User: A tyrosine in a loop of Vibrio RecX, a regulatory protein, sits among leucines and charged side chains at the site an 87-residue helical minibinder is modelled to cover. What makes a binder better suited to this surface?

The target sequence is: MSFDLATCRQSALQLLSRRDHSEYELYQKLALKGHPAEVIDEVVKYVLELGYLSDARYAASQARQIVHKGYGEQRLRQQLKEKRVAEEVIEQALAEQTIDWFELAKEVAHKKFKSGISHERSQYAKQVRYLQYRGFNFEQIRYALQASESDE

The starting binder is: GKEELAARIGEIRREWAKAVKEMLGDDEQAQRLLQLADRGHETMLRKLAKAKTEEERQKVVREMEDGLEVFIEFVRQEKAKREAAAQ

Modelled complex:
């Protein structure tokens, strides 16, 4: 198998032709295919310079998927950190997406708890735990469950 | 000037799109490759806007032209893989 620059470029385009990747994820996949580190460095620089690879675009893509699946902000941040997306890139992507995590938590709660949001203590704790598993923070959860009480 | 080089970048992007459609058709991978072509175009226009000398502007166009060659070779290889898999 050839590990030259041209072969590595073709491997990168194959991966990017299927979906967006973070810089870290692309590097790791090319390394797993056996490409040498110095060749991978050059190819990653190449696809970055052409705009085919972008951590910002990866973060935006992941944000849309998280919202579509009804997961919360903490889940998105965890996934982006695992893919080594820088904190400032994460913050900018979240700002540009204009996601209302409070309303999303409310929608998720209403969809899951169709018989109504319960204020009985043991049922309420189960509802909180569910929304925590979905990745919502305490204030978002409180809004989602308290908003049902105070709907005007 | 900038207008002529932006037009050249647009021409290169159209050549990418043509190659993808002629070789791969309109399936999901082809659509994704067209998205990559659009991103390359947008990136080069931003680089062109930030370039402060004619030398820097010409470098942007050369980068786009070189990228076209690599991209077309990738598309040729994908077409060949599809033809081999169909046999």
């Amino acid at each position: 198998m050839s590990f030259d620059l041209a072969t590595c470029r073709q491997s990168a385009l194959q991966l990017l032709s299927r979906r967006d990747h973070s810089e870290y994820e692309l590097y790791q996949k090319l390394a797993l295919k056996g490409h040498p580190a110095e060749v991978i460095d050059e190819v990653v620089k190449y696809v970055l310079e052409l705009g085919y690879l972008s951590d910002a675009r990866y973060a935006a893509s992941q944000a849309r998927q998280i919202v579509h699946k009804g997961y919360g902000e903490q889940r998105l941040r965890q996934q982006l950190k695992e893919k080594r997306v820088a904190e400032e890139v994460i913050e900018q992507a979240l700002a540009e997406q204009t996601i209302d995590w409070f309303e999303l938590a409310k929608e998720v709660a209403h969809k899951k708890f169709k018989s109504g949001i319960s204020h009985e203590r043991s049922q309420y704790a189960k509802q909180v735990r569910y929304l925590q598993y979905r990745g919502f923070n305490f204030e978002q959860i409180r809004y989602a469950l308290q908003a049902s009480e105070s709907d005007e | 000037g900038k207008e002529e080089l932006a037009a050249r970048i647009g021409e290169i992007r159209r050549e990418w799109a043509k190659a993808v459609k002629e070789m791969l058709g309109d399936d999901e991978q082809a659509q994704r490759l067209l998205q990559l072509a659009d991103r390359g175009h947008e990136t080069m226009l931003r680089k062109l806007a930030k370039a402060k000398t004619e030398e820097e502007r010409q470098k942007v166009v050369r980068e786009m032209e070189d990228g076209l060659e690599v991209f077309i070779e990738f598309v040729r290889q994908e077409k060949a893989k599809r033809e081999a898999a169909a046999q």

Reply: The structures and binding effects here are computed, and only experiments could confirm them. That tyrosine is the target's Tyr52. Binder helix 2 runs past it and along the loops around the target's Asp20 and Gly51, helix 3 lies against the target's helices, and helix 1 contributes Trp16. Each step tests a substitution against the parent sequence, meaning the best design so far.

User: What does F74Y do in binder helix 3?

Reply: F74Y is inferior by the score. The binder's Phe74 rests against the target's Gln10, Leu13, Gln14 and Ser17. Tyrosine hydrogen-bonds to Ser17 but stops packing against it and Gln10. In this parent sequence, the new bond apparently does not repay the lost packing.

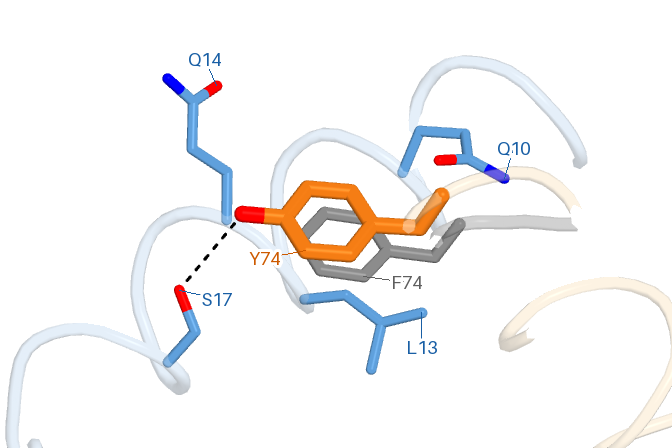
F74Y is shown beside the target's Gln10, Leu13, Gln14 and Ser17, with the old side chain gray, the new one orange and target residues blue. The close-ups each come from a single predicted structure, whose polar contacts are dashed; the text follows the consensus of the predictions, so the two can differ.

User: And K47R, in helix 2?

Reply: Computed binding holds about level with K47R. The binder's lysine hydrogen-bonds to the backbone of the target's Glu49, whereas arginine only grazes that residue. The bond seems to count for little, and lysine stays.

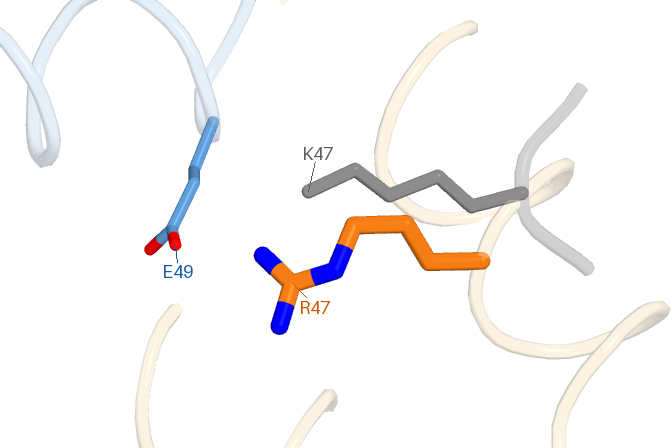
K47R is shown with the target's Glu49.

User: What about reversing a charge on that helix with R32E?

Reply: R32E brings a predicted loss. The binder's Arg32 hydrogen-bonds to the target backbone at Leu16 and Arg19, lies along Ser17 through Asp20, and forms a salt bridge with Asp20. Glutamate trades all this for a salt bridge with the target's Arg18. Its side chain cannot donate hydrogen bonds to backbone carbonyls and shares Asp20's charge, which probably explains the loss.

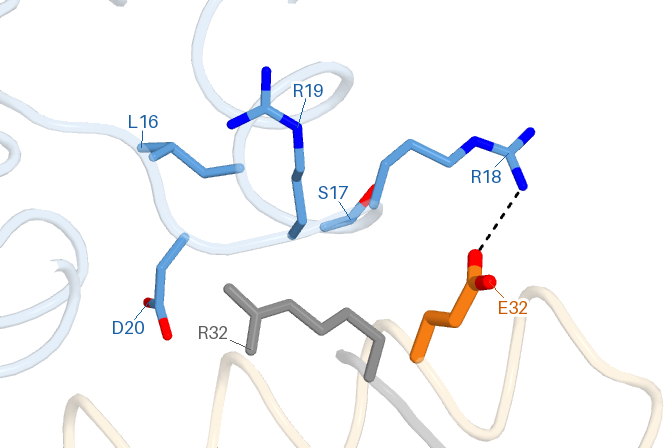
R32E is shown with the target's Leu16 through Asp20.

User: How does F74Q fare?

Reply: Computed binding goes down sharply with F74Q. No reliable arrangement of the complex is predicted, so glutamine's contacts cannot be described. A plausible inference is that a flexible, polar side chain cannot replace the broad ring lying on the target helix around Leu13.

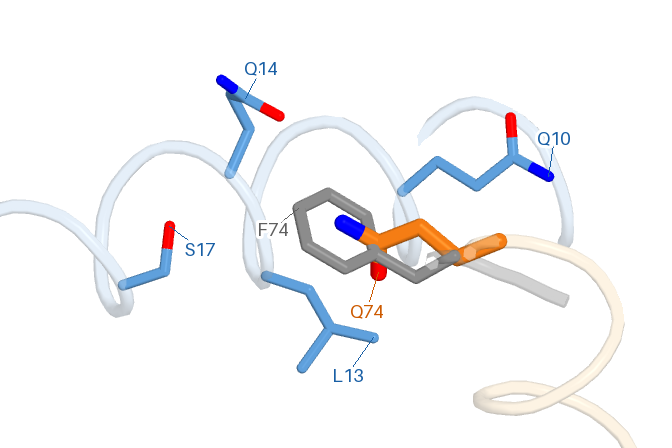
F74Q is shown with the target's Gln10, Leu13, Gln14 and Ser17.

User: What happens with E63L in helix 3?

Reply: E63L gives a predicted gain and enters the parent sequence. The binder's Glu63 sits near the target's Glu49, negative charge against negative charge. Leucine instead nestles against the target's Tyr46, Glu49 and Leu50. Elsewhere, the binder's Asp66 gains a hydrogen bond to Tyr46, while its Lys47 loses the one to Glu49's backbone. Relief of repulsion and added nonpolar packing may both contribute.

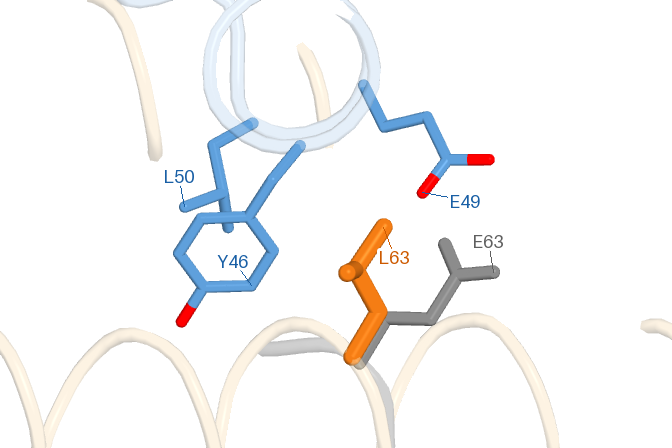
E63L is shown among the target's Tyr46, Glu49 and Leu50.

User: And F71Y, further along that helix?

Reply: F71Y is neither superior nor inferior by the score. Both rings only brush the target's Leu13 and Tyr52, and the added hydroxyl finds no bonding partner on the target. The binder keeps Phe71.

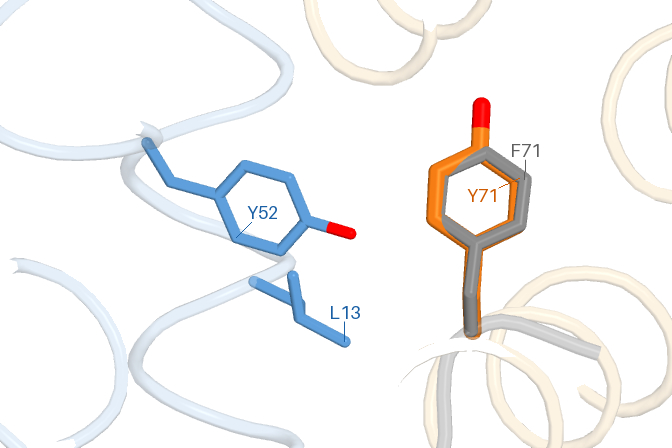
F71Y is shown with the target's Leu13 and Tyr52.

User: What does R39Y do in helix 2?

Reply: Computed binding goes up with R39Y, so it is carried forward. In the parent sequence, Arg39 forms a salt bridge with the target's Asp20 but also presses against the target's Arg57, another positive charge. Tyrosine gives up the bridge and keeps the packing on Arg57. Aromatic rings sit well against arginine, so contact without repulsion is a likely reason. The binder also gains a hydrogen bond from Gln29 to the target's Ser17, and packing from Arg32 against Asp20.

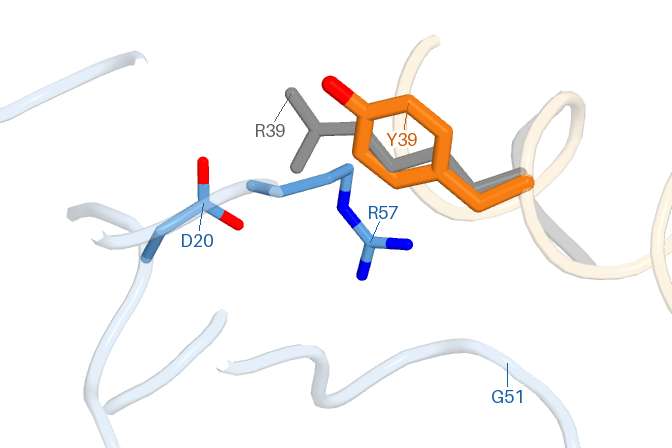
R39Y is shown with the target's Asp20, Gly51 and Arg57.

User: How about a larger ring, with F71W?

Reply: F71W yields no clear predicted gain or loss and is set aside. Tryptophan packs against the target's Tyr52, which phenylalanine hardly reaches, and the binder's Gln29 settles against the target's Ser17. However, the binder's Leu63 loses its packing on the target's Tyr46, so the changes may cancel.

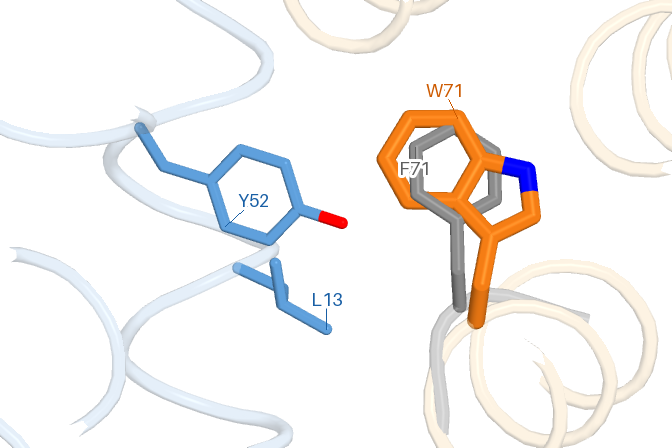
F71W is shown with the target's Leu13 and Tyr52.

User: What comes of M44F in helix 2?

Reply: M44F roughly ties with the parent sequence by the score. Methionine and phenylalanine both lean on the target's Leu50, and the ring picks up no further partner. Methionine remains.

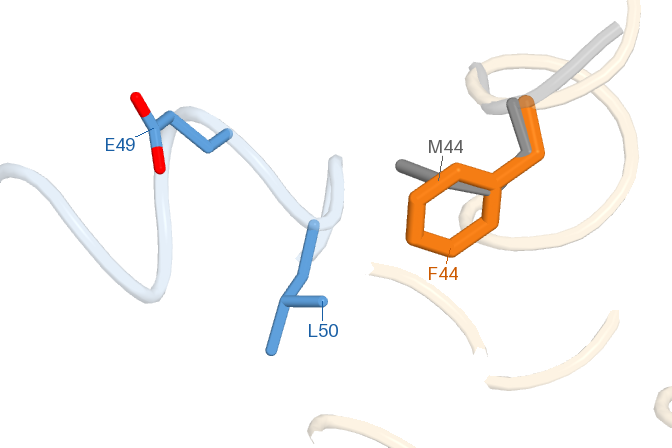
M44F is shown beside the target's Glu49 and Leu50.

User: And Q77E in helix 3?

Reply: Q77E leaves computed binding about where it is and is not kept. The binder's Gln77 rests on the target's Gln10, while glutamate scarcely meets it. A backbone hydrogen bond from the binder's Val70 to Gln10 also disappears, suggesting that neither contact is decisive.

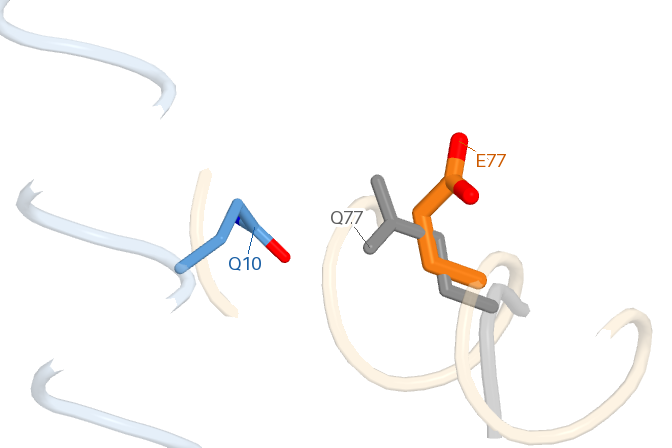
Q77E is shown with the target's Gln10.

User: What is the effect of L36V in helix 2?

Reply: By the score, L36V is on a par with the parent sequence, which keeps leucine. The binder's Leu36 spans the target's Leu16 and Tyr52, and the shorter valine reaches only Tyr52. New packing between the binder's Arg32 and the target's Arg18 may compensate.

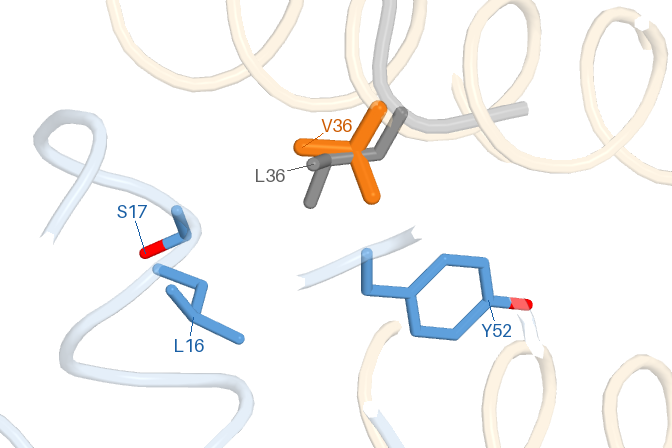
L36V is shown with the target's Leu16, Ser17 and Tyr52.

User: How does W16M in helix 1 compare?

Reply: W16M is superior by the score and joins the parent sequence. The binder's Trp16 packs against the target's Tyr52, whereas methionine makes only glancing contact, so the contacts do not explain the gain. A smaller, flexible side chain might fit better between the binder's helices, but that is conjecture.

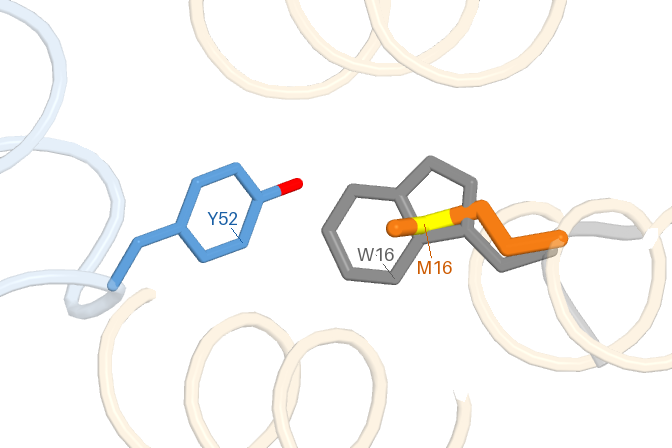
W16M is shown beside the target's Tyr52.

User: What about a small polar residue, with M44S?

Reply: Computed binding hardly moves with M44S, and methionine stays. Serine gives up the packing on the target's Leu50 and has no lasting target contact. Meanwhile, the binder's Lys47 switches from packing against the target's Glu49 to bonding with its backbone. Together with M44F, this step suggests that position 44 tolerates quite different side chains.

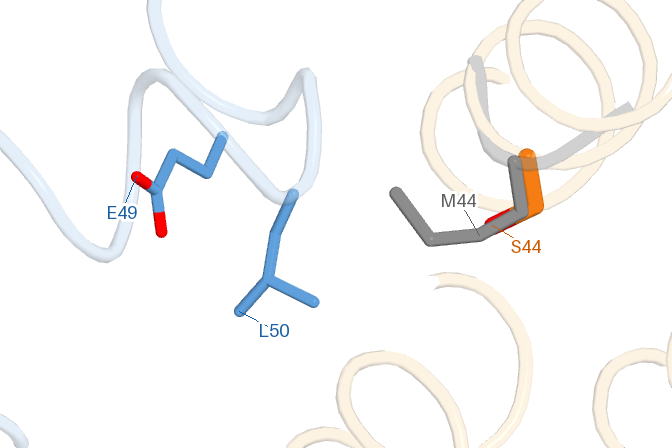
M44S is shown with the target's Glu49 and Leu50.

User: And K81N, toward the end of helix 3?

Reply: The prediction for K81N is essentially unchanged. The binder's Lys81 only skims the target's Gln14, and asparagine makes no persistent contact. The binder's Gln77 also stops packing against the target's Gln10, at no evident cost. Lysine is retained.

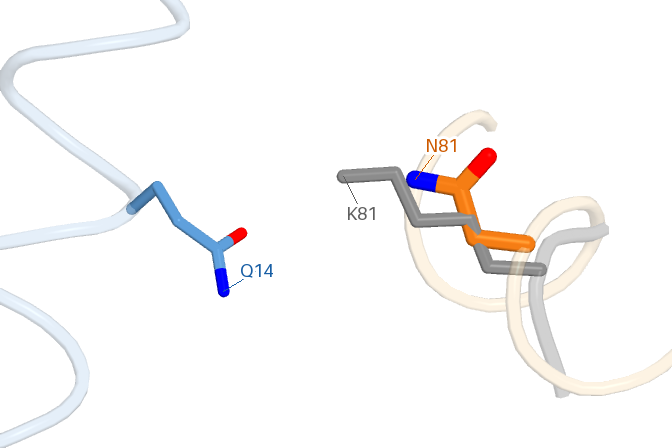
K81N is shown with the target's Gln14.

User: What does L63F do?

Reply: L63F is about even by the score, so leucine remains. Phenylalanine covers the same target residues, Tyr46, Glu49 and Leu50, and the binder's Lys47 regains its bond to Glu49's backbone. This patch appears to accept either an aliphatic or an aromatic side chain.

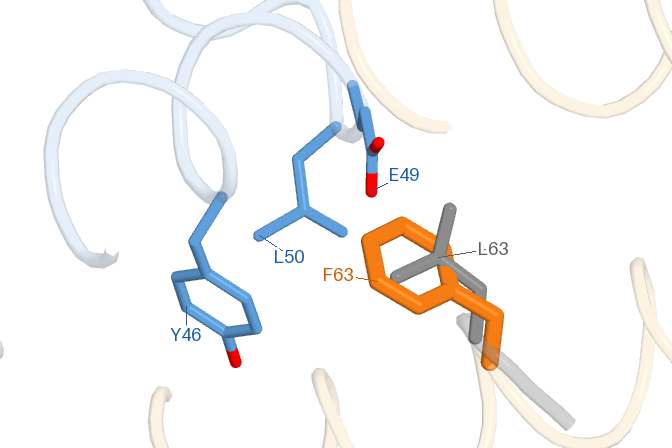
L63F is shown among the target's Tyr46, Glu49 and Leu50.

User: How does F74Y fare in the current parent sequence?

Reply: This time F74Y leaves computed binding about level, and it is not adopted. Like phenylalanine, tyrosine packs against the target's Gln10, Leu13, Gln14 and Ser17 and makes a backbone hydrogen bond to Gln10. It also bonds to Ser17. The preserved packing may be why the earlier loss does not recur, though the hydroxyl brings no predicted gain in either setting.

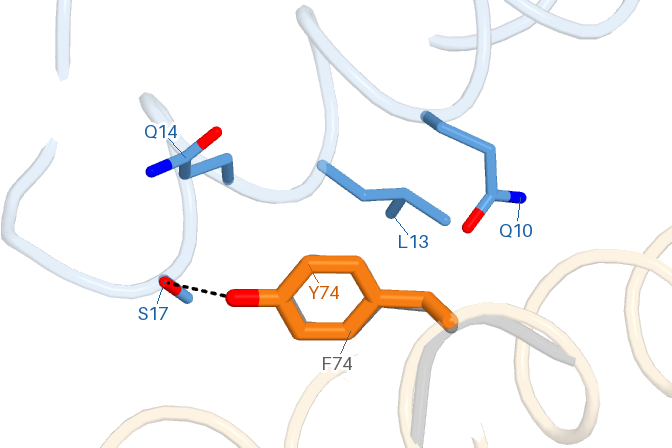
F74Y is shown with the target's Gln10, Leu13, Gln14 and Ser17.

User: What about Q29T in helix 2?

Reply: Neither a predicted gain nor a loss emerges from Q29T. The binder's Gln29 touches and hydrogen-bonds to the target's Ser17, while the shorter threonine holds no stable contact. Glutamine stays, although its bond looks dispensable.

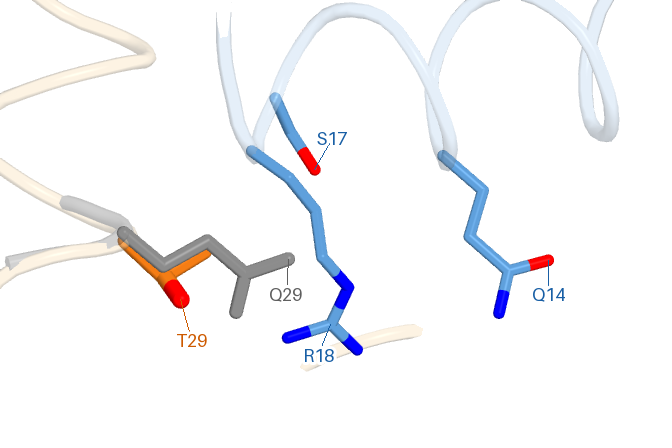
Q29T is shown with the target's Gln14, Ser17 and Arg18.

User: And K81S?

Reply: K81S makes little difference by the score and is left out. Serine loses lysine's faint contact with the target's Gln14. As with asparagine, the result suggests that this position lies at the fringe of the interface.

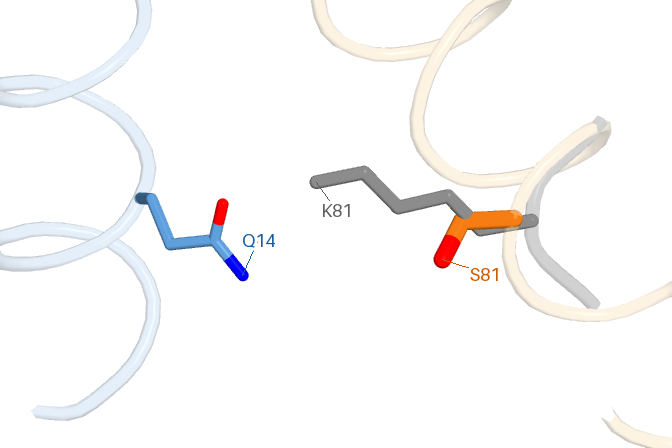
K81S is shown with the target's Gln14.

User: Which design is best overall?

Reply: The design carrying W16M, R39Y and E63L is best. It is far superior to the start by the score, and its interface is predicted with confidence.

Its sequence is: GKEELAARIGEIRREMAKAVKEMLGDDEQAQRLLQLADYGHETMLRKLAKAKTEEERQKVVRLMEDGLEVFIEFVRQEKAKREAAAQ

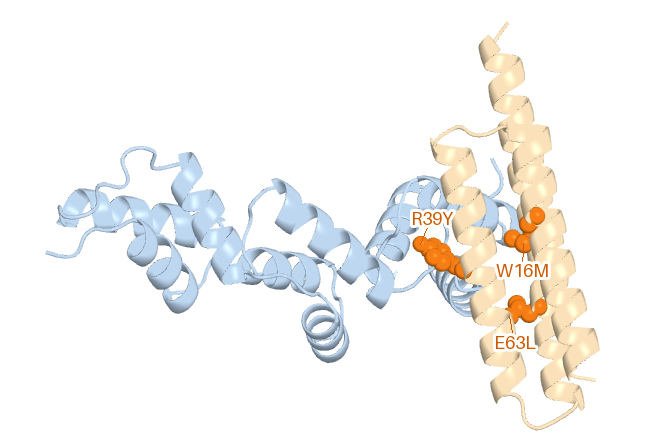
The whole complex is shown with the target pale blue, the binder pale orange and the side chains from W16M, R39Y and E63L as orange spheres.

User: So what does this target want from a binder?

Reply: The predictions favor an aromatic ring at binder position 74, lying on the target helix from Gln10 to Ser17, with phenylalanine more dependable than tyrosine. They favor arginine at binder position 32, where it engages the target's backbone and Asp20. Beside the target's Glu49 and Arg57, they prefer uncharged packing to a matching charge: leucine or phenylalanine at binder position 63, and tyrosine at 39. Methionine is preferred to tryptophan at binder position 16, for reasons the contacts leave open.

Binder positions 29, 36, 44, 47, 71, 77 and 81 tolerate the substitutions tried, and an isolated hydrogen bond gained or lost often changes little. For predicted binding, the things to avoid are glutamine in place of the ring at 74, glutamate at 32, and like charges facing the target's Glu49 and Arg57.